# Side-chain requirements of an antibody Fv directed at ribosomal protein uL14c

The surface that the binder covers on the target, large ribosomal subunit protein uL14c, consists mostly of loops, with a smaller contribution from a helix. The binder is an antibody Fv, and its residues are marked VH or VL to distinguish them from those of the target. Numbering runs sequentially along each chain and follows no antibody convention. Every structure and change in binding described here is predicted rather than measured.

Target sequence: MIQPQTHLNVADNSGARELMCIRIIGASNRRYANIGDIVVAVIKEAIPNNNMTLERSEVIRAVIVRTRKELKRDNGMIIQYDDNAAVIIDQKRNPIGTRIFGAIAEELRDLNFTKIVSLAPDVL

Starting design: VH: QVQLVQSGAEVKKPGASVKVSCKAFGYTSTYQNTHWVRQAPGQGLEWVGWINPKNRGTNYAQKFQGRVTMTRDTSISTAYMELSRLRSDDTAVYYCARIGNLNFGLTIWGQGTMVTVSS VL: DIQMTQSPSSVSASVGDRVTIACRASESIKFSLNWYQQRPGKAPQLLIYALDNLQSGVPSRFSGSGSGTDFTLTINSLQPEDFATYYCQQYRSDSWTFGGGTKLEIK

Here is the predicted structure of the unmutated complex.
Amino acid sequence: MIQPQTHLNVADNSGARELMCIRIIGASNRRYANIGDIVVAVIKEAIPNNNMTLERSEVIRAVIVRTRKELKRDNGMIIQYDDNAAVIIDQKRNPIGTRIFGAIAEELRDLNFTKIVSLAPDVL
Amino acid sequence: QVQLVQSGAEVKKPGASVKVSCKAFGYTSTYQNTHWVRQAPGQGLEWVGWINPKNRGTNYAQKFQGRVTMTRDTSISTAYMELSRLRSDDTAVYYCARIGNLNFGLTIWGQGTMVTVSS
Amino acid sequence: DIQMTQSPSSVSASVGDRVTIACRASESIKFSLNWYQQRPGKAPQLLIYALDNLQSGVPSRFSGSGSGTDFTLTINSLQPEDFATYYCQQYRSDSWTFGGGTKLEIK
């Protein structure tokens, strides 16, 4: 369950490694963030990046690309990821990294995160 | 907003070195990489490299490996680019620049420093 | 390094014209492309970032499009202040490269 204070892995090469969720954007009726939801988060851990510097305590926006919560799809398949992960985005929903690590949910394509999907090695 | 102010024009002989400074004014400018881009007279833009102000990491274009050194002094918010073993084709305006907020576009540029290498 | 090839190297146009400038990458850069405008005697200015996003203060007559290896900057209804040199630039790789530039001149 992704909610305020949930820690998230960063699935991109932005330089941020770990985030903590502060709030869920646009979730007036929901207490939890799902795949494709945008959260406001604080950077808890960062490492050097080749072309961009993010650092601890910065507040950013990120889209949820993996969740430990089980997803039941229309074909009856149950998908469950090994972590809760996000990709850092700007206000126009552009990814700020140039690469995505690990699998991301197929649902992101239908949610119009096409730039993020194009950077992912696997879409499940 | 960040403003970048560069050192003045330099005239050098072939084989010498030049060190160009780039001083940043404004809040939070110490977090962004300082990029260096040059432009020979009448020619296009050429990326030289960057230095990270926090960890001193650098990345140089292959063409300049071994001849360029980028450093910085955070106490005075200044980045430096030194180019050694100068040749006449190093004659150019050298710009420092920084990326914008959360994108890879170079939005903040210094005024440029003309470096002339002549016999 | 990823080579960026611009065409044409120069173009003459009149105020009100629609102008397109092409940029080609030697390998896929996905959407990792910026466009810059440089007026004579001035430093470059960011025009478009991440393929198709207008930088703050840039008029809507400018647009970017393309994907992969082939990209286009379009200027609709050319204005007197648009006569400048335009550069594409890739940031897909750790070693950034610019195109050779396209000079836009008044006819």

In the starting model, VH makes most of the contacts with the target loop from P48 to E55, while VL meets the helical residues K115, S118 and L119. Both chains reach the target loop from N94 to R99. Each variant is built on the best design so far, the working design, and compared with it.

## 1. VL D94L

VL D94, in CDR-L3, lies against target N50 and forms a hydrogen bond with it. The D94L variant is predicted to bind the target worse, and the starting design is kept. No reliable binding pose emerges, but leucine cannot form the side-chain hydrogen bond, which may explain the loss.

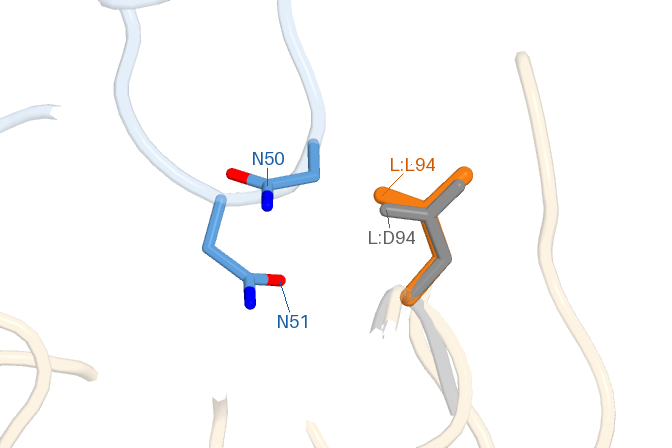
VL D94L is shown with target N50 and N51, with the old side chain in gray, the new one in orange and the target residues in blue. The close-ups each come from a single predicted structure, whose polar contacts are dashed; the text goes by what most predictions agree on, which may be fewer bonds.

## 2. VL W96Y

VL W96, also in CDR-L3, rests against target N51. According to the prediction, W96Y makes the binder worse at holding the target, so tryptophan stays. The variant's placement is uncertain; possibly the smaller ring covers the asparagine less well.

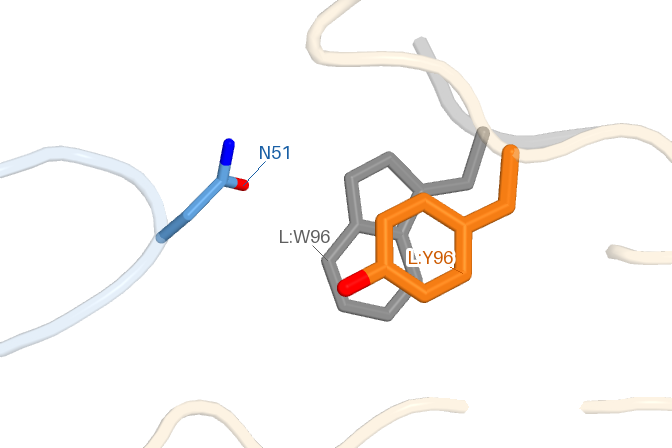
VL W96Y is shown with target N51.

## 3. VL N53T

VL N53, in CDR-L2, forms a hydrogen bond with target N94. If we introduce N53T, what we see is far tighter predicted binding, and this variant becomes the working design.

Threonine keeps the bond to N94 and adds contact with target K92. Its branched side chain offers both a hydroxyl and a methyl group, which plausibly suits a site where an amide lies near the hydrocarbon stem of a lysine. The gain comes despite losses elsewhere: VH W50 gives up its bond to the target N50 backbone, and packing is lost between VH I99 and target M52 and between VL D94 and target N50.

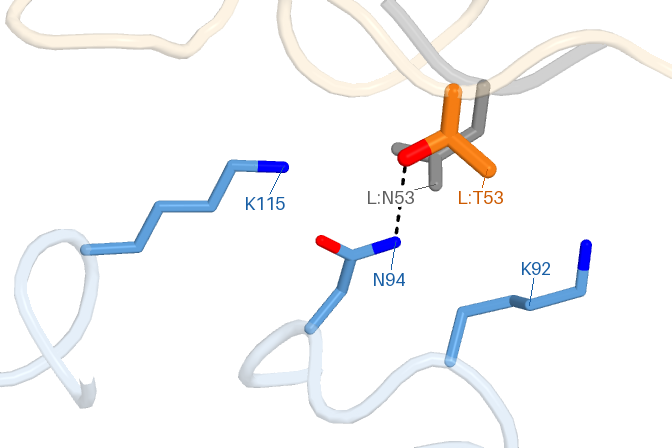
VL N53T is shown with target K92, N94 and K115.

## 4. VL R92F

VL R92, in CDR-L3, bonds to the backbone of target T98 and sits near the like charge of target R99. The binder is changed by R92F, and what follows for predicted binding is no net effect. Arginine is retained. Phenylalanine only grazes target T98 and L119, so relief from charge repulsion may roughly offset the lost hydrogen bond.

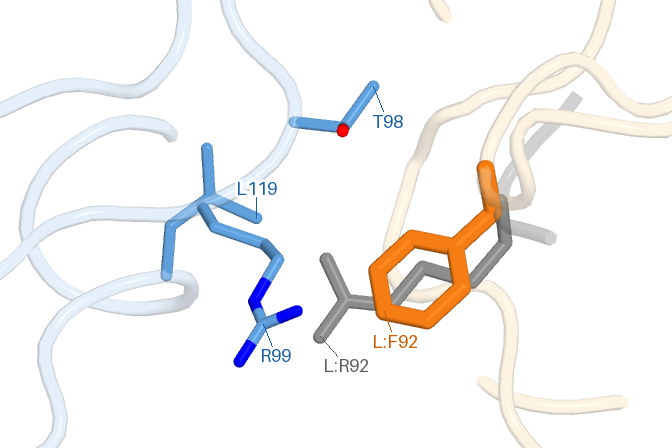
VL R92F is shown with target T98, R99 and L119.

## 5. VH N103E

VH N103, in CDR-H3, makes only marginal contact with target M52. The N103E variant is predicted to bind far worse and is set aside. It cannot be placed on the target with confidence, and so faint an original contact does not explain so large a loss. The added charge or an altered loop shape could be responsible.

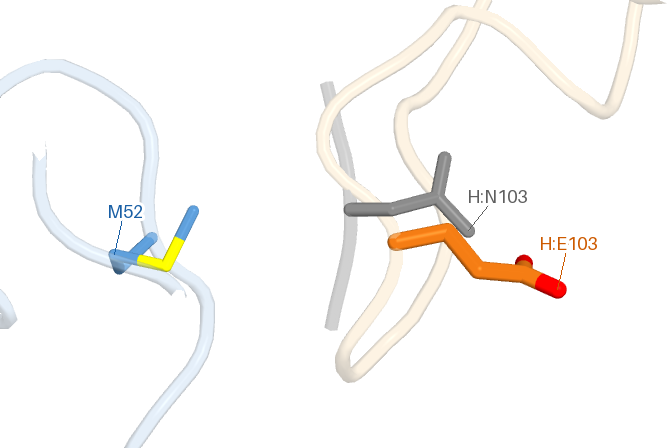
VH N103E is shown with target M52.

## 6. VL T53Y

VL T53 lies against target K92 and bonds to target N94. According to the prediction, T53Y makes the binder far worse at holding the target, and threonine remains. The modelled complex is too uncertain to interpret. Tyrosine also has a hydroxyl, but carries it on a long ring that probably does not fit where the compact threonine does.

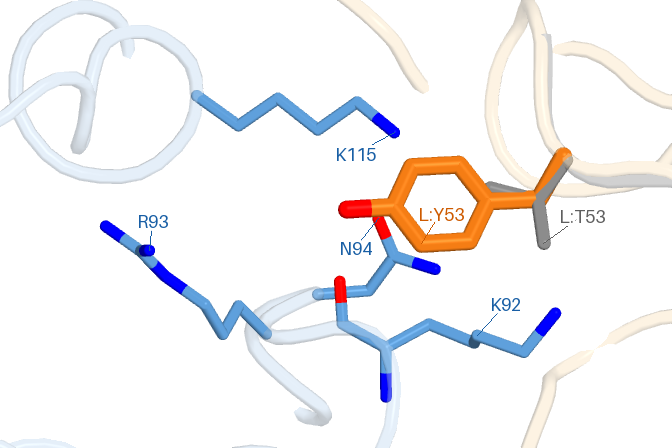
VL T53Y is laid onto the earlier design's pose, with target K92, R93, N94 and K115.

## 7. VL F31I

VL F31, in CDR-L1, covers target P95, K115 and L119. Introducing F31I gives tighter computed binding, and the mutation joins VL N53T in the working design.

Isoleucine stays against K115 and L119 but loses P95. Elsewhere, VH I99 gains contact with target M52, VH F104 with target I96 and VL R92 with target R99, while VL K30 loses its bond to the target S118 backbone. A somewhat less bulky hydrophobic residue may let the other loops settle closer.

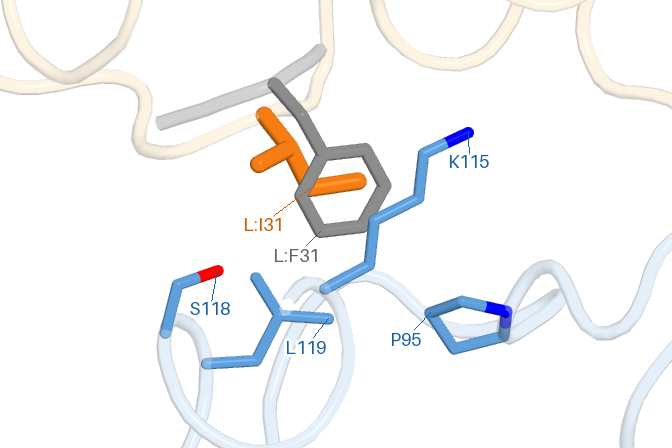
VL F31I is shown with target P95, K115, S118 and L119.

## 8. VH F104T

VH F104, in CDR-H3, makes a hydrophobic contact with target I96. When the binder is changed by F104T, what follows is a large predicted impairment, and the mutation is dropped. No dependable pose is obtained. Threonine is probably too short and polar to replace the ring against this nonpolar side chain.

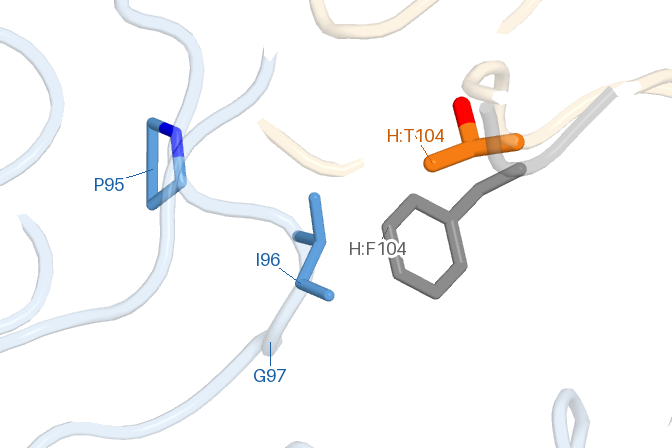
VH F104T is laid onto the earlier design's pose, with target P95, I96 and G97.

## 9. VH F104Y

The same VH phenylalanine, resting on target I96, is now exchanged for tyrosine. The F104Y variant is expected to bind about equally well, so the working design keeps phenylalanine. Tyrosine lies against target N51, M52 and T98 and forms a hydrogen bond with the I96 backbone. Taken with F104T, this suggests that the ring is what matters, and that the new bond may only repay the cost of removing water from the hydroxyl.

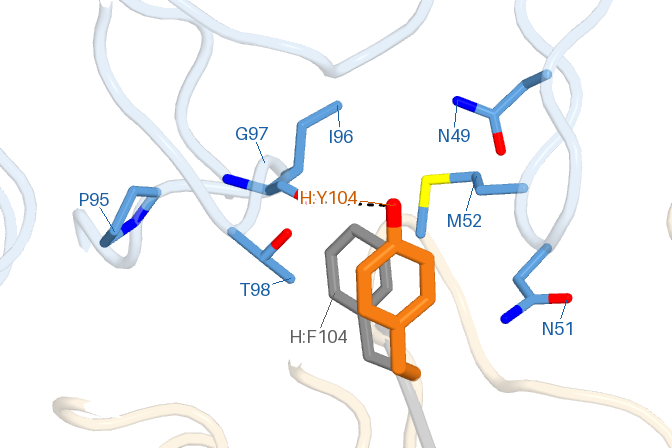
VH F104Y is shown with target residues including N51, M52, I96 and T98.

## 10. VL I31E

VL I31 sits against target K115 and L119. According to the prediction, I31E makes the binder worse at holding the target, and isoleucine is kept.

Glutamate touches K115 without forming a salt bridge and bonds to target S118, while VL K30 regains its bond to the S118 backbone. Contact with L119 disappears, however. The nonpolar packing seems to be worth more here than the added polar bonds.

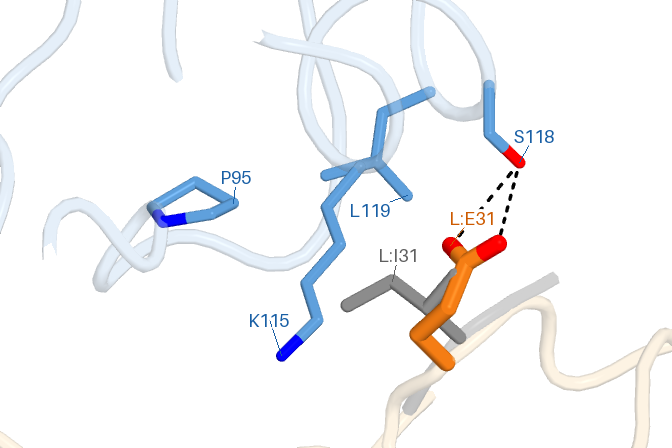
VL I31E is shown with target P95, K115, S118 and L119.

## 11. VL D52E

VL D52, in CDR-L2, forms a salt bridge with target K115. If we introduce D52E, we see looser predicted binding, so aspartate stays. Glutamate preserves the bridge and also lies along the lysine, so the contacts alone do not account for the result. Its longer, more flexible side chain may be costlier to hold in position.

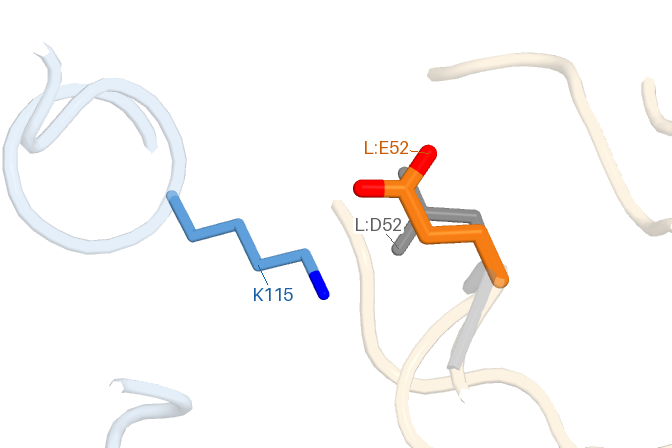
VL D52E is shown with target K115.

## 12. VH N52S

VH N52, in CDR-H2, forms a hydrogen bond with target T53. The binder is changed by N52S, and what follows for modelled binding is enhancement. The mutation is carried forward with VL F31I/N53T.

Serine has no persistent contact with the target. Elsewhere, VL I31 gains contact with target P95, while VH F104 loses contact with target I96. These changes offer no clear explanation, although the smaller residue may allow the Fv to seat more comfortably.

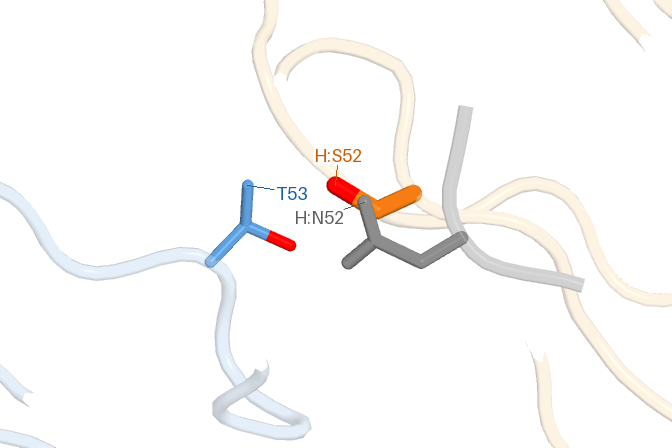
VH N52S is shown with target T53.

## 13. VL D52A

VL D52, the charged partner of target K115, is here replaced by alanine. The D52A variant is predicted to bind far worse and is not adopted. Alanine makes no lasting target contact, and a restored bond from VL K30 to the target S118 backbone does not compensate. Together with D52E, this suggests that the site depends on the negative charge and prefers it at the shorter reach of aspartate.

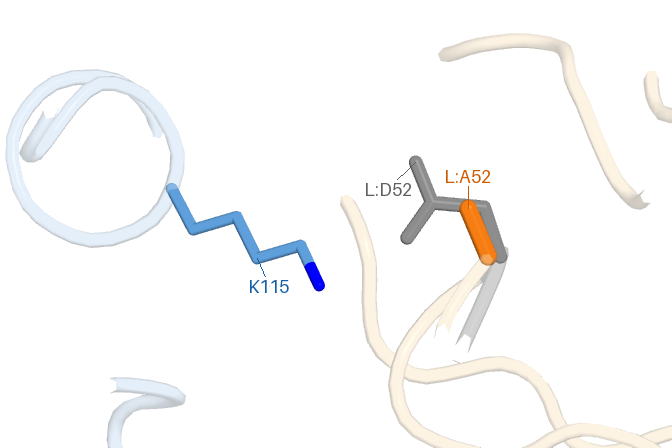
VL D52A is shown with target K115.

## 14. VL R92E

VL R92 still bonds to the target T98 backbone. Despite their like charges, it now also lies against target R99, with a backbone hydrogen bond between them. According to the prediction, R92E makes the binder far worse at holding the target, and arginine remains.

Glutamate forms a salt bridge with R99 but loses the packing and hydrogen bonds. Since phenylalanine is tolerated in an earlier working design, lost bonds are unlikely to be the whole reason. The position may need a large side chain, or may accommodate a partly buried carboxylate poorly.

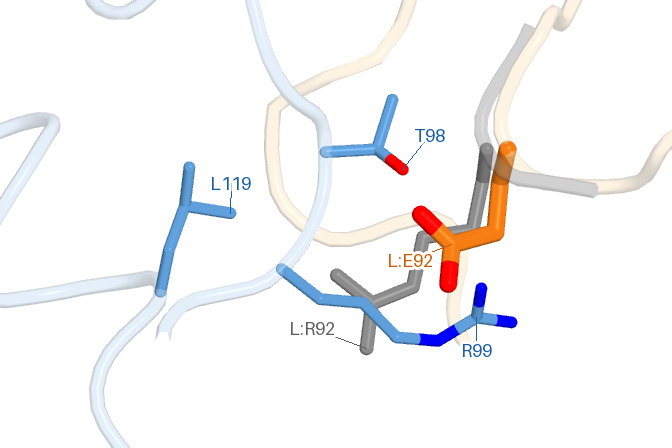
VL R92E is shown with target T98, R99 and L119.

## 15. VL I31V

VL I31 now contacts target P95, K115 and L119. If we introduce I31V, the computed result is looser binding, and the working design is unchanged. Valine, one carbon smaller, keeps K115 and L119 but no longer reaches P95. With phenylalanine and glutamate also ranking below isoleucine, the site appears to prefer a hydrophobic residue of intermediate size.

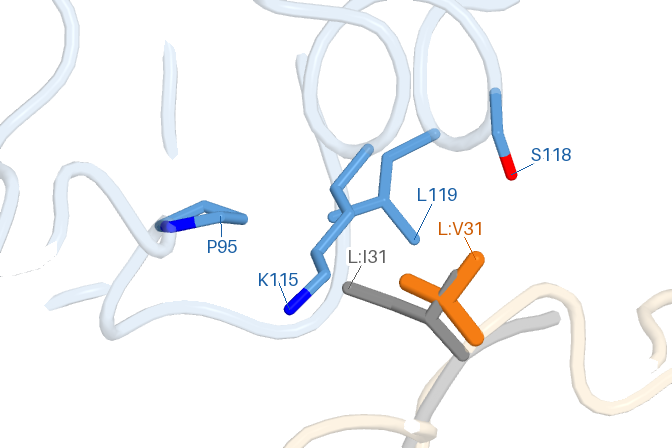
VL I31V is shown with target P95, K115, S118 and L119.

## The resulting design and the target's preferences

The best design of the series combines VH N52S with VL F31I/N53T. It is predicted to bind far better than the starting design, and its interface is modelled with confidence.

Final design: VH: QVQLVQSGAEVKKPGASVKVSCKAFGYTSTYQNTHWVRQAPGQGLEWVGWISPKNRGTNYAQKFQGRVTMTRDTSISTAYMELSRLRSDDTAVYYCARIGNLNFGLTIWGQGTMVTVSS VL: DIQMTQSPSSVSASVGDRVTIACRASESIKISLNWYQQRPGKAPQLLIYALDTLQSGVPSRFSGSGSGTDFTLTINSLQPEDFATYYCQQYRSDSWTFGGGTKLEIK

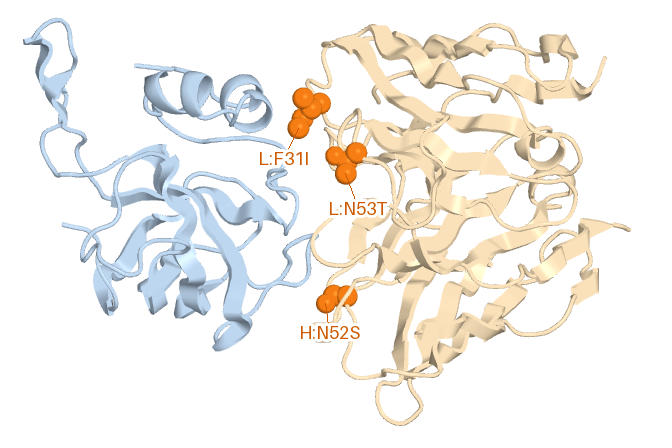
The whole final complex is shown with the target in pale blue, the binder in pale orange and the side chains that differ from the start as orange spheres.

Around target K115, the predictions favor closely sized side chains from VL. These are aspartate at VL 52 for the salt bridge, isoleucine at VL 31 against target P95, K115 and L119, and threonine at VL 53, which in the final model touches target K92 and bonds to N94 and K115.

Over the target loops, they favor an aromatic ring at VH 104, where phenylalanine and tyrosine serve about equally against target N51, M52 and T98. Serine is preferred to asparagine at VH 52, and VL 92 accepts arginine or, where tested, phenylalanine. VL D94, VL W96 and VH N103 are best left alone on present evidence, although each is tested with a single substitution and none is a steady contact in the final model.

The predictions argue against removing the charge at VL 52 or the ring at VH 104, against a bulky residue at VL 53, and against glutamate at VL 31, VL 52, VL 92 or VH 103. On this surface, a new hydrogen bond or salt bridge does not by itself improve predicted binding, and the size and shape of the side chain appear to count at least as much.